Target, a bacteriophage T5 Orf172 DNA-binding domain-containing protein from Pricia sp., possibly a single domain of it: MVYYLYIINCVGTDYYKIGVSDRPKSRVVTLQTGCPYCLELVKKYAFKTKLEAYAAEAVTHRVLNDHLVHGEWFKLKYFKLIRWEHITKGNRQQKEYAYRARLLSQQ

Starting nanobody, numbered sequentially rather than by an antibody scheme: QVQLVETGGGLVQAGGSLRLSCATSGFISNSYVSGWYRQAPGKERELVASILLEVYPNYADSVKGRFTISRDNAKNTISLEMNSLKPDDTAVYYCNIESVVDPEDNNWGQGTQVTVSS

This is the structural model for those sequences.
């Protein structure tokens, strides 16, 4: 089963949701019911395991923490210039380390 | 407007080692990619090594296995440990931090000369 790190945009805004799903298109539909702006899936990155996808999510949230609005929503003014390959690269062990660090970083 | 100051450059014989250090004037945000670039005479500046979140290093192929980048957020420093140096490593080395979120937030040091003699 394939798991995705997905990025959803509120169209016409700088607001993005970053999460994990095995069905990101279905996730957009679910989220749309609570959002007055049109939602668009703008990126997805496939992972072979759930653990790898959640590790990538944890790293991404940690990198972007200063831009967190609430929940898994971020304000990203320069979205197209973000170097996503720096965030999603690495072996499984490095990604799991970042995931564990995020869980412990109630700092 | 983070200020960056490199130290540790100098003259070394081939096969030798140097450690470069970059002091930053403030906290290195999680959204910064920190790194070292180099520029030899007549060549374009090139990435040597970069690091994200103290844990995700990336290296140019020409330096893999010989160079190690590290980042110490408590000391606001970015270091490059250079081993098994070759004459081809001769260059001015520049410290850089760049926001992955804001393209205008890109900061460079003044550079430090590394010269490797045969």
């Amino acid at each position: 089963m394939v798991y995705y790190l997905y990025i959803i945009n509120c169209v016409g805004t700088d607001y993005y949701k970053i999460g994990v799903s095995d069905r990101p298109k279905s996730r957009v539909v679910t989220l749309q019911t609570g959002c007055p702006y049109c939602l668009e899936l703008v990126k997805k990155y496939a992972f072979k395991t759930k653990l790898e996808a959640y590790a990538a999510e944890a790293v991404t949230h940690r990198v972007l923490n200063d831009h967190l609005v609430h929940g898994e929503w971020f304000k990203l003014k320069y979205f197209k210039l973000i170097r996503w390959e720096h965030i999603t690269k690495g072996n499984r062990q490095q990604k799991e380390y970042a995931y564990r660090a995020r869980l412990l970083s109630q700092q | 407007q983070v200020q960056l100051v490199e130290t540790g450059g100098g003259l070394v014989q081939a096969g030798g080692s140097l450690r470069l250090s970059c002091a930053t004037s403030g906290f290195i945000s999680n959204s910064y990619v920190s790194g070292w670039y180099r520029q030899a005479p007549g060549k374009e500046r090139e990435l040597v090594a970069s690091i994200l979140l103290e844990v995700y290093p990336n290296y140019a192929d020409s330096v893999k296995g010989r160079f190690t980048i590290s980042r110490d957020n408590a000391k606001n420093t970015i270091s490059l440990e250079m081993n098994s140096l070759k004459p081809d490593d001769t260059a001015v080395y520049y410290c850089n931090i760049e926001s992955v979120v804001d393209p205008e937030d890109n900061n460079w040091g003044q550079g430090t000369q590394v010269t490797v003699s045969s």

The site spans helices and loops. The binder's CDR1 and CDR2 meet the target's helical Val59, Arg62 and Val63, with CDR2 also reaching Gln94. CDR3 lies against the target's His67, Tyr78, Leu81 and Arg83. All structures and binding outcomes here are computed, not measured. Each design changes the reference, the best binder so far, which begins as the starting nanobody.

## Design 1

N30W + V100D is flagged as probably looser than the reference. The model cannot place it reliably. Tryptophan removes the binder's Asn30, which hydrogen-bonds to the backbone of target Arg62, while aspartate puts charge near the target's nonpolar Val63 and Leu81. Either could be costly.

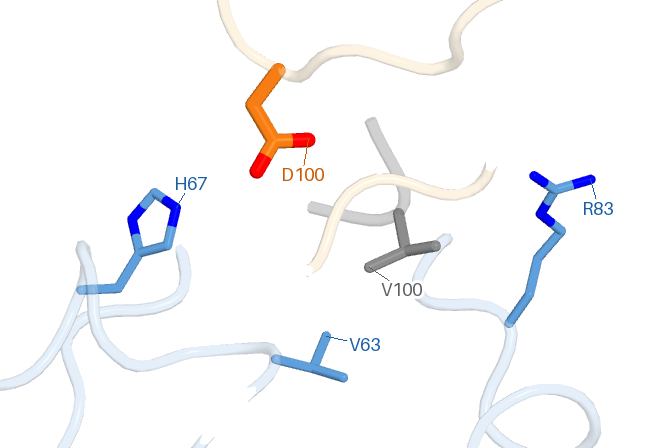
V100D overlaid on the reference pose near target Val63, His67 and Arg83, with the old side chain gray, the new orange and the target blue. In every panel, a dashed line is a polar contact in that particular model; the text follows the consensus of the predictions, so the two can differ.

## Design 2

Relative to the reference, N30W + D102V + P103W makes a much poorer predicted binder. No dependable pose emerges. Asn30 is again removed from the binder, and tryptophan may be too bulky where its Pro103 rests on target Tyr78 and Leu81.

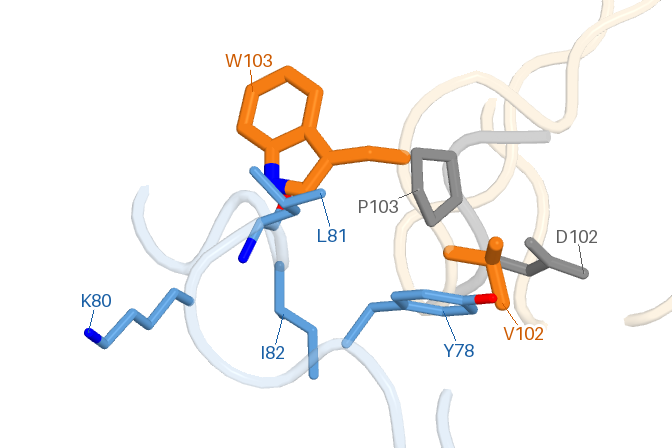
P103W and D102V overlaid on the reference pose near target Tyr78 and Leu81.

## Design 3

The predicted affinity of V33I + E104D comes out about even with the reference. The binder's longer Ile33 packs on target His86, which valine only grazes, without evident benefit. Neither acid at binder position 104 makes a lasting contact. The reference stays.

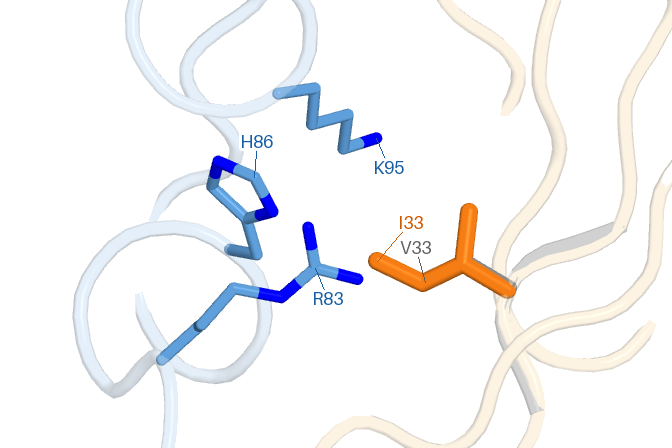
V33I near target Arg83 and His86, with the old binder overlaid on the new pose.

## Design 4

The binder with Y56L + D102W is a stronger predicted hit and becomes the reference. Its Leu56 keeps the target's Val59 and Gln94 and trades Ala98 for Gln93. Its Trp102 covers target Tyr78 and Leu81, a surface that probably suits a nonpolar group better than the aspartate that skims Tyr78.

Elsewhere, binder Leu53 gains target Tyr97, binder Val100 settles on target Val63, and the backbone of binder Pro57 hydrogen-bonds to target Gln93. The binder's Asn30 loses its contacts.

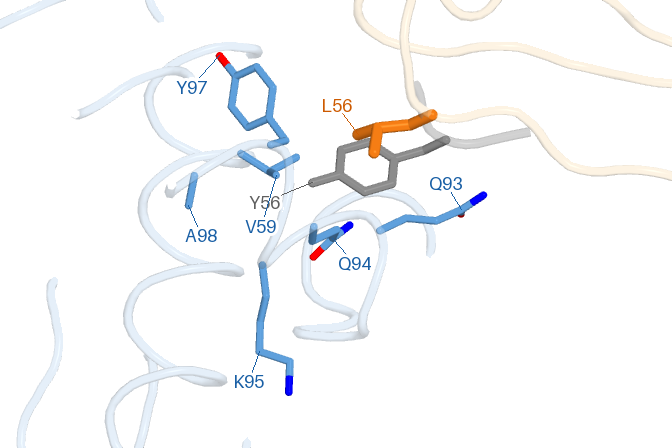
Y56L among target Val59, Gln93, Gln94, Tyr97 and Ala98.

## Design 5

Following S29D + V101R, predicted binding is sharply reduced. The pose is uncertain. Aspartate in CDR1 may repel the target's nearby Asp66, and arginine may be too long and charged for the spot where binder Val101 touches target His67.

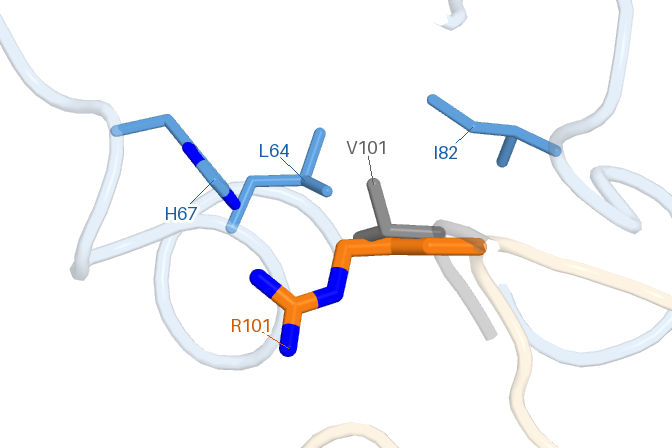
V101R near target Leu64, His67 and Ile82.

## Design 6

S29G + L52W is flagged as probably far looser than the reference. No convincing complex is found. The binder's Leu52 sits against target Val63, where an indole may not fit. Glycine also removes a light touch on target Asp66 and could loosen CDR1.

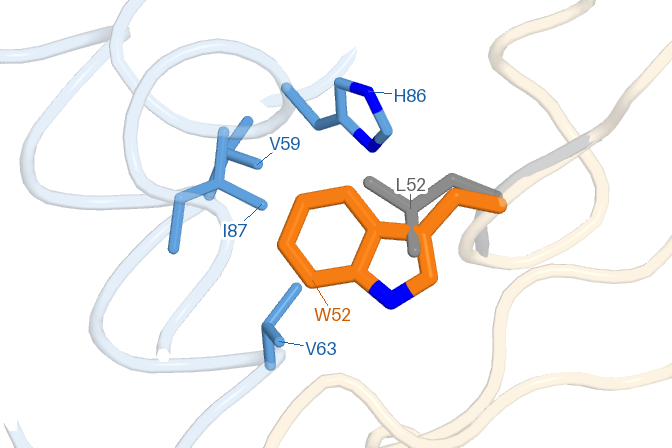
L52W overlaid on the reference pose near target Val59, Val63, His86 and Ile87.

## Design 7

Relative to the reference, E98D + V100L + W102L makes a much better predicted binder, and all three changes carry forward. The binder's shorter Asp98 keeps the salt bridge to target Arg83. Its Leu100 retains a backbone-to-backbone hydrogen bond with Arg83 and packing on Arg83 and Ile87, while exchanging target Val63 for His86. Its Leu102 keeps target Tyr78 but releases Leu81.

Binder Ser99 adds a backbone hydrogen bond to target Arg83, binder Pro103 shifts from Arg83 to Tyr78, and binder Asn30 regains its bond to target Arg62. A better-seated CDR3 may explain the gain, though no single change can be credited.

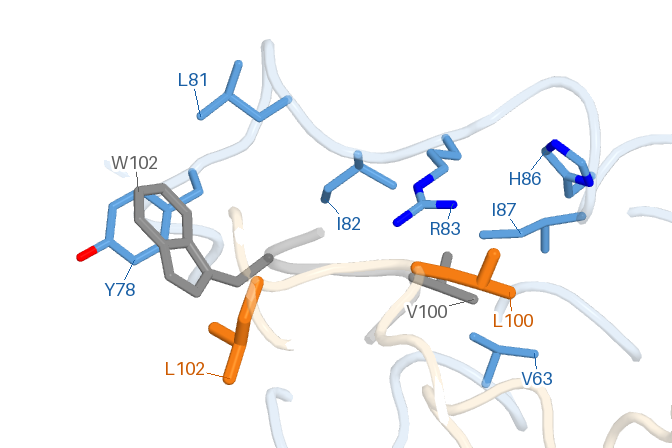
V100L and W102L beside target Tyr78, Leu81, Arg83, His86 and Ile87.

## Design 8

The predicted affinity of V55F + D98P comes out far behind the reference. Its placement is unreliable. Proline removes the charge that pairs with target Arg83, and phenylalanine may crowd target Tyr97, where the binder's Val55 packs.

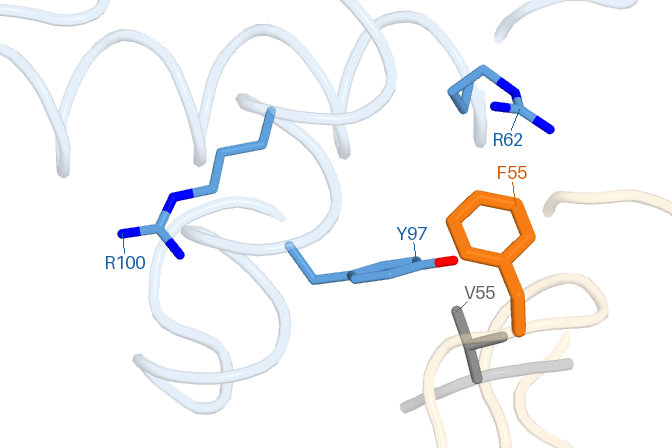
V55F near target Arg62, Tyr97 and Arg100.

## Design 9

The binder with L56P + L100P is a far weaker predicted hit. The model settles on no trustworthy pose. Both lost leucines pack on the target, one around Val59 and the other around Ile87. Proline also lacks an amide hydrogen and restricts the backbone, which may disrupt the main-chain bond to target Arg83.

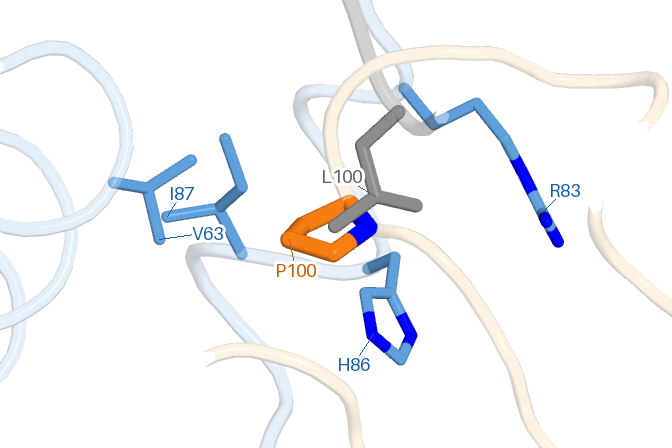
L100P near target Arg83, His86 and Ile87.

## Design 10

Following V101Y + P103Y, predicted binding drops steeply. There is no reliable pose to inspect. Binder Val101 fits against target His67 and Ile82, and binder Pro103 against target Tyr78 and Leu81. Aromatic rings may overfill these spots, and losing proline may relax the loop.

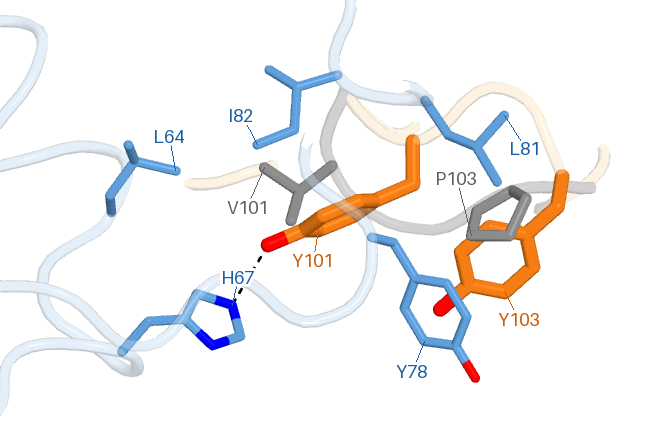
V101Y and P103Y near target His67, Tyr78, Leu81 and Ile82.

## Design 11

S29N + L100V is flagged as probably much looser than the reference. Binder Asn29 hydrogen-bonds to target Asp66, as serine does in the current reference. Binder Val100 keeps the backbone bond to target Arg83 and touches His86, but no longer packs on Arg83 or Ile87. Shorter reach may contribute, although the contacts hardly explain so large a drop.

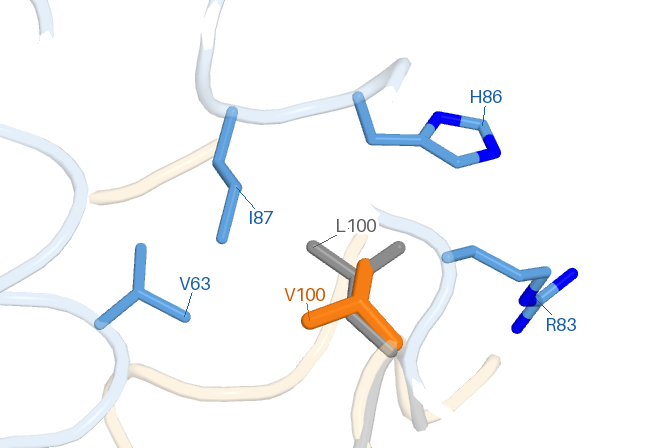
L100V beside target Arg83, His86 and Ile87.

## Design 12

Relative to the reference, L53G + P57I + L100V makes a poorer predicted binder. Glycine strips away the binder's Leu53, which spans target Val59, Arg62, Val63 and Tyr97. Binder Ile57 loses the bond to target Gln93, and binder Val100 keeps its backbone bond but packs only on target Ile87. The binder's Glu54 gains a salt bridge to target Arg62 as its Asn30 loses the hydrogen bond there. The new ion pair apparently cannot offset these losses.

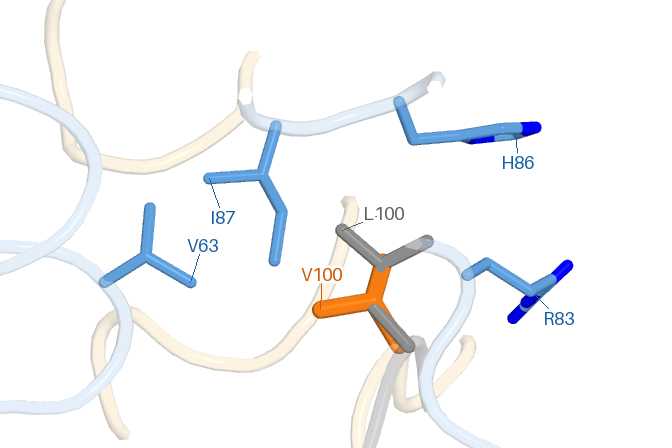
L100V with target Val63, Arg83, His86 and Ile87.

## Design 13

The predicted affinity of L53Q + D98W + L100Y falls well behind the reference. The model offers no credible pose. Glutamine brings polarity to the patch around target Val59 and Val63, tryptophan abolishes the salt bridge to target Arg83, and tyrosine may crowd target His86 and Ile87.

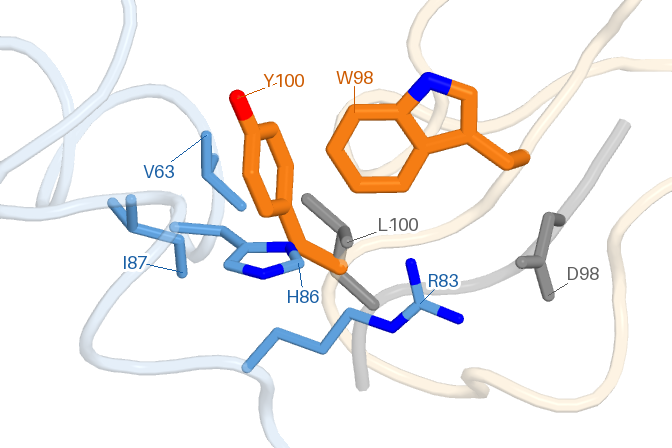
L100Y and D98W near target Arg83, His86 and Ile87.

## Design 14

The binder with V55A + P57A is a stronger predicted hit and takes over as the reference. Its Ala55 still touches target Tyr97, and its Ala57 keeps the backbone bond to target Gln93. Binder Leu56 now reaches Tyr97 too. Less bulk or a freer backbone may let CDR2 settle closer.

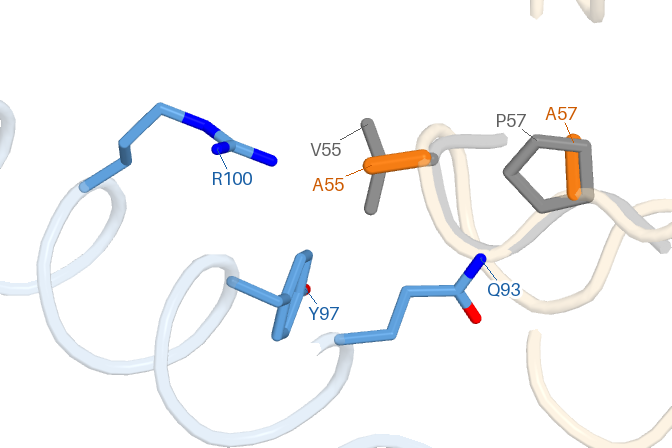
V55A and P57A near target Gln93, Tyr97 and Arg100.

## Design 15

Following A57P + L100V, predicted binding is reduced. Both backbone bonds, to target Gln93 and Arg83, survive. However, binder Val100 loses leucine's packing on target Arg83, His86 and Ile87, and binder Val101 leaves target Ile82. Thinner CDR3 packing is a plausible cause, though the restored proline may contribute.

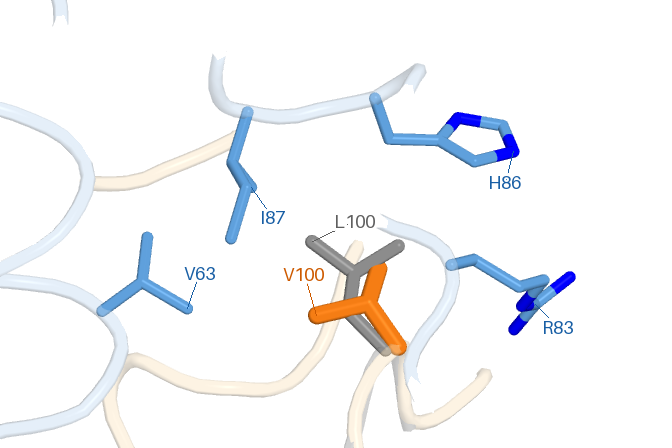
L100V next to target Arg83, His86 and Ile87.

## Design 16

L52I + L56Y + L100V is flagged as probably far looser than the reference. The pose shifts. Binder Ile52 still meets target Val63, but binder Tyr56 retains only target Val59, losing Gln93, Gln94 and Tyr97. Binder Val100 keeps its backbone bond and target His86 and Ile87, but not the packing on Arg83. The binder's Leu53 and Ala55 also leave target Tyr97, and its Asn30 leaves target Val63, suggesting that CDR2 no longer seats well.

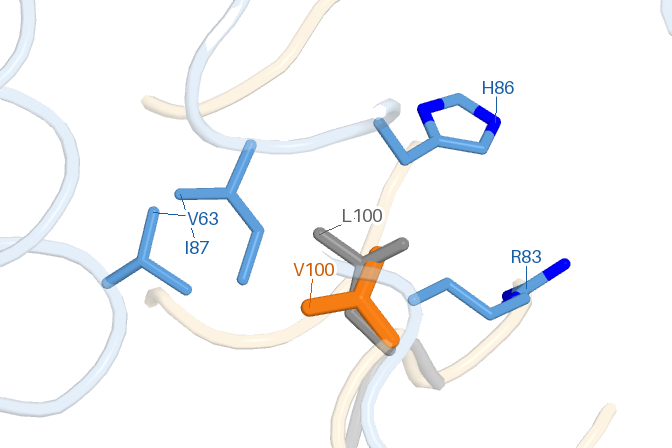
L100V near target Arg83, His86 and Ile87, with the old binder overlaid on the new pose.

## Design 17

Relative to the reference, L52R + N58Y makes a much poorer predicted binder. In a shifted pose, binder Arg52 abandons target Val63 to pack on His86 and hydrogen-bond to the Ile87 backbone. Binder Tyr58 only brushes target Gln94, as asparagine brushes Gln93. The binder also loses Asn30's packing on target Val63 and Ala57's bond to target Gln93. Arginine's charge probably suits the Val63 surface poorly.

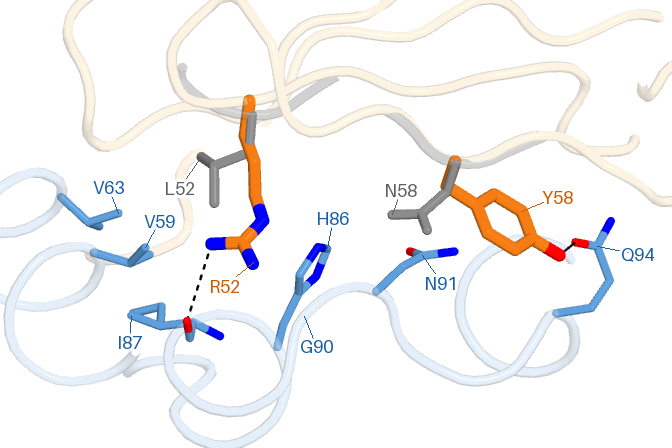
L52R and N58Y near target Val63, His86, Ile87 and Gln94, with the old binder overlaid on the new pose.

## Design 18

The predicted affinity of V33P + A57D + D98E comes out far behind the reference. The pose is unresolved. Binder Val33 has no stable target contact, so proline may instead distort the fold. Aspartate adds charge beside the backbone bond to target Gln93. Glutamate pairs with target Arg83 in earlier references, making it a less obvious culprit.

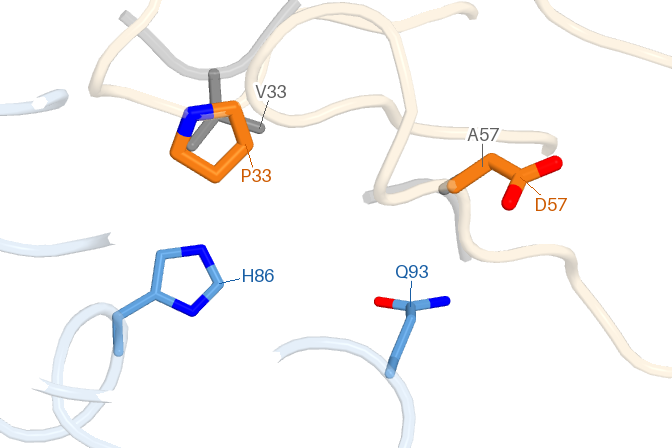
A57D and V33P overlaid on the reference pose near target His86 and Gln93.

## What the target wants

Design 14 is the overall best, with a confidently modelled interface and far stronger predicted binding than the start. It carries V55A + Y56L + P57A + E98D + V100L + D102L.

Its sequence: QVQLVETGGGLVQAGGSLRLSCATSGFISNSYVSGWYRQAPGKERELVASILLEALANYADSVKGRFTISRDNAKNTISLEMNSLKPDDTAVYYCNIDSLVLPEDNNWGQGTQVTVSS

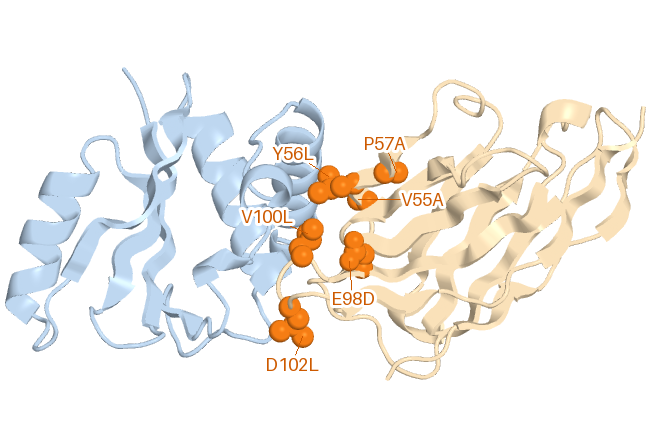
The final complex, with the target pale blue, the binder pale orange and side chains that differ from the start as orange spheres.

The predictions favor moderate-sized nonpolar side chains framed by polar anchors, although every design combines changes, so individual preferences are inferred. In the binder's CDR2, they favor leucines at 52, 53 and 56 covering the target's Val59, Val63 and Tyr97. Alanines suit binder positions 55 and 57, the latter bonding through its backbone to target Gln93. In CDR1, the binder's small polar Ser29 and Asn30 reach target Asp66 and the Arg62 backbone.

In CDR3, the predictions favor engaging target Arg83 through an acid at 98 and the backbone at 99 and 100. Leucine at 100 covers target His86 and Ile87, and every return to valine accompanies weaker predicted binding. The binder's Val101, Leu102 and Pro103 cover the target's His67, Ile82, Tyr78 and Leu81.

The predictions disfavor designs that remove the acid at binder position 98, put charge at 52, 100 or 101, introduce proline at 33, 56, 98 or 100, or place large rings at 30, 52, 55, 100, 101 or 103.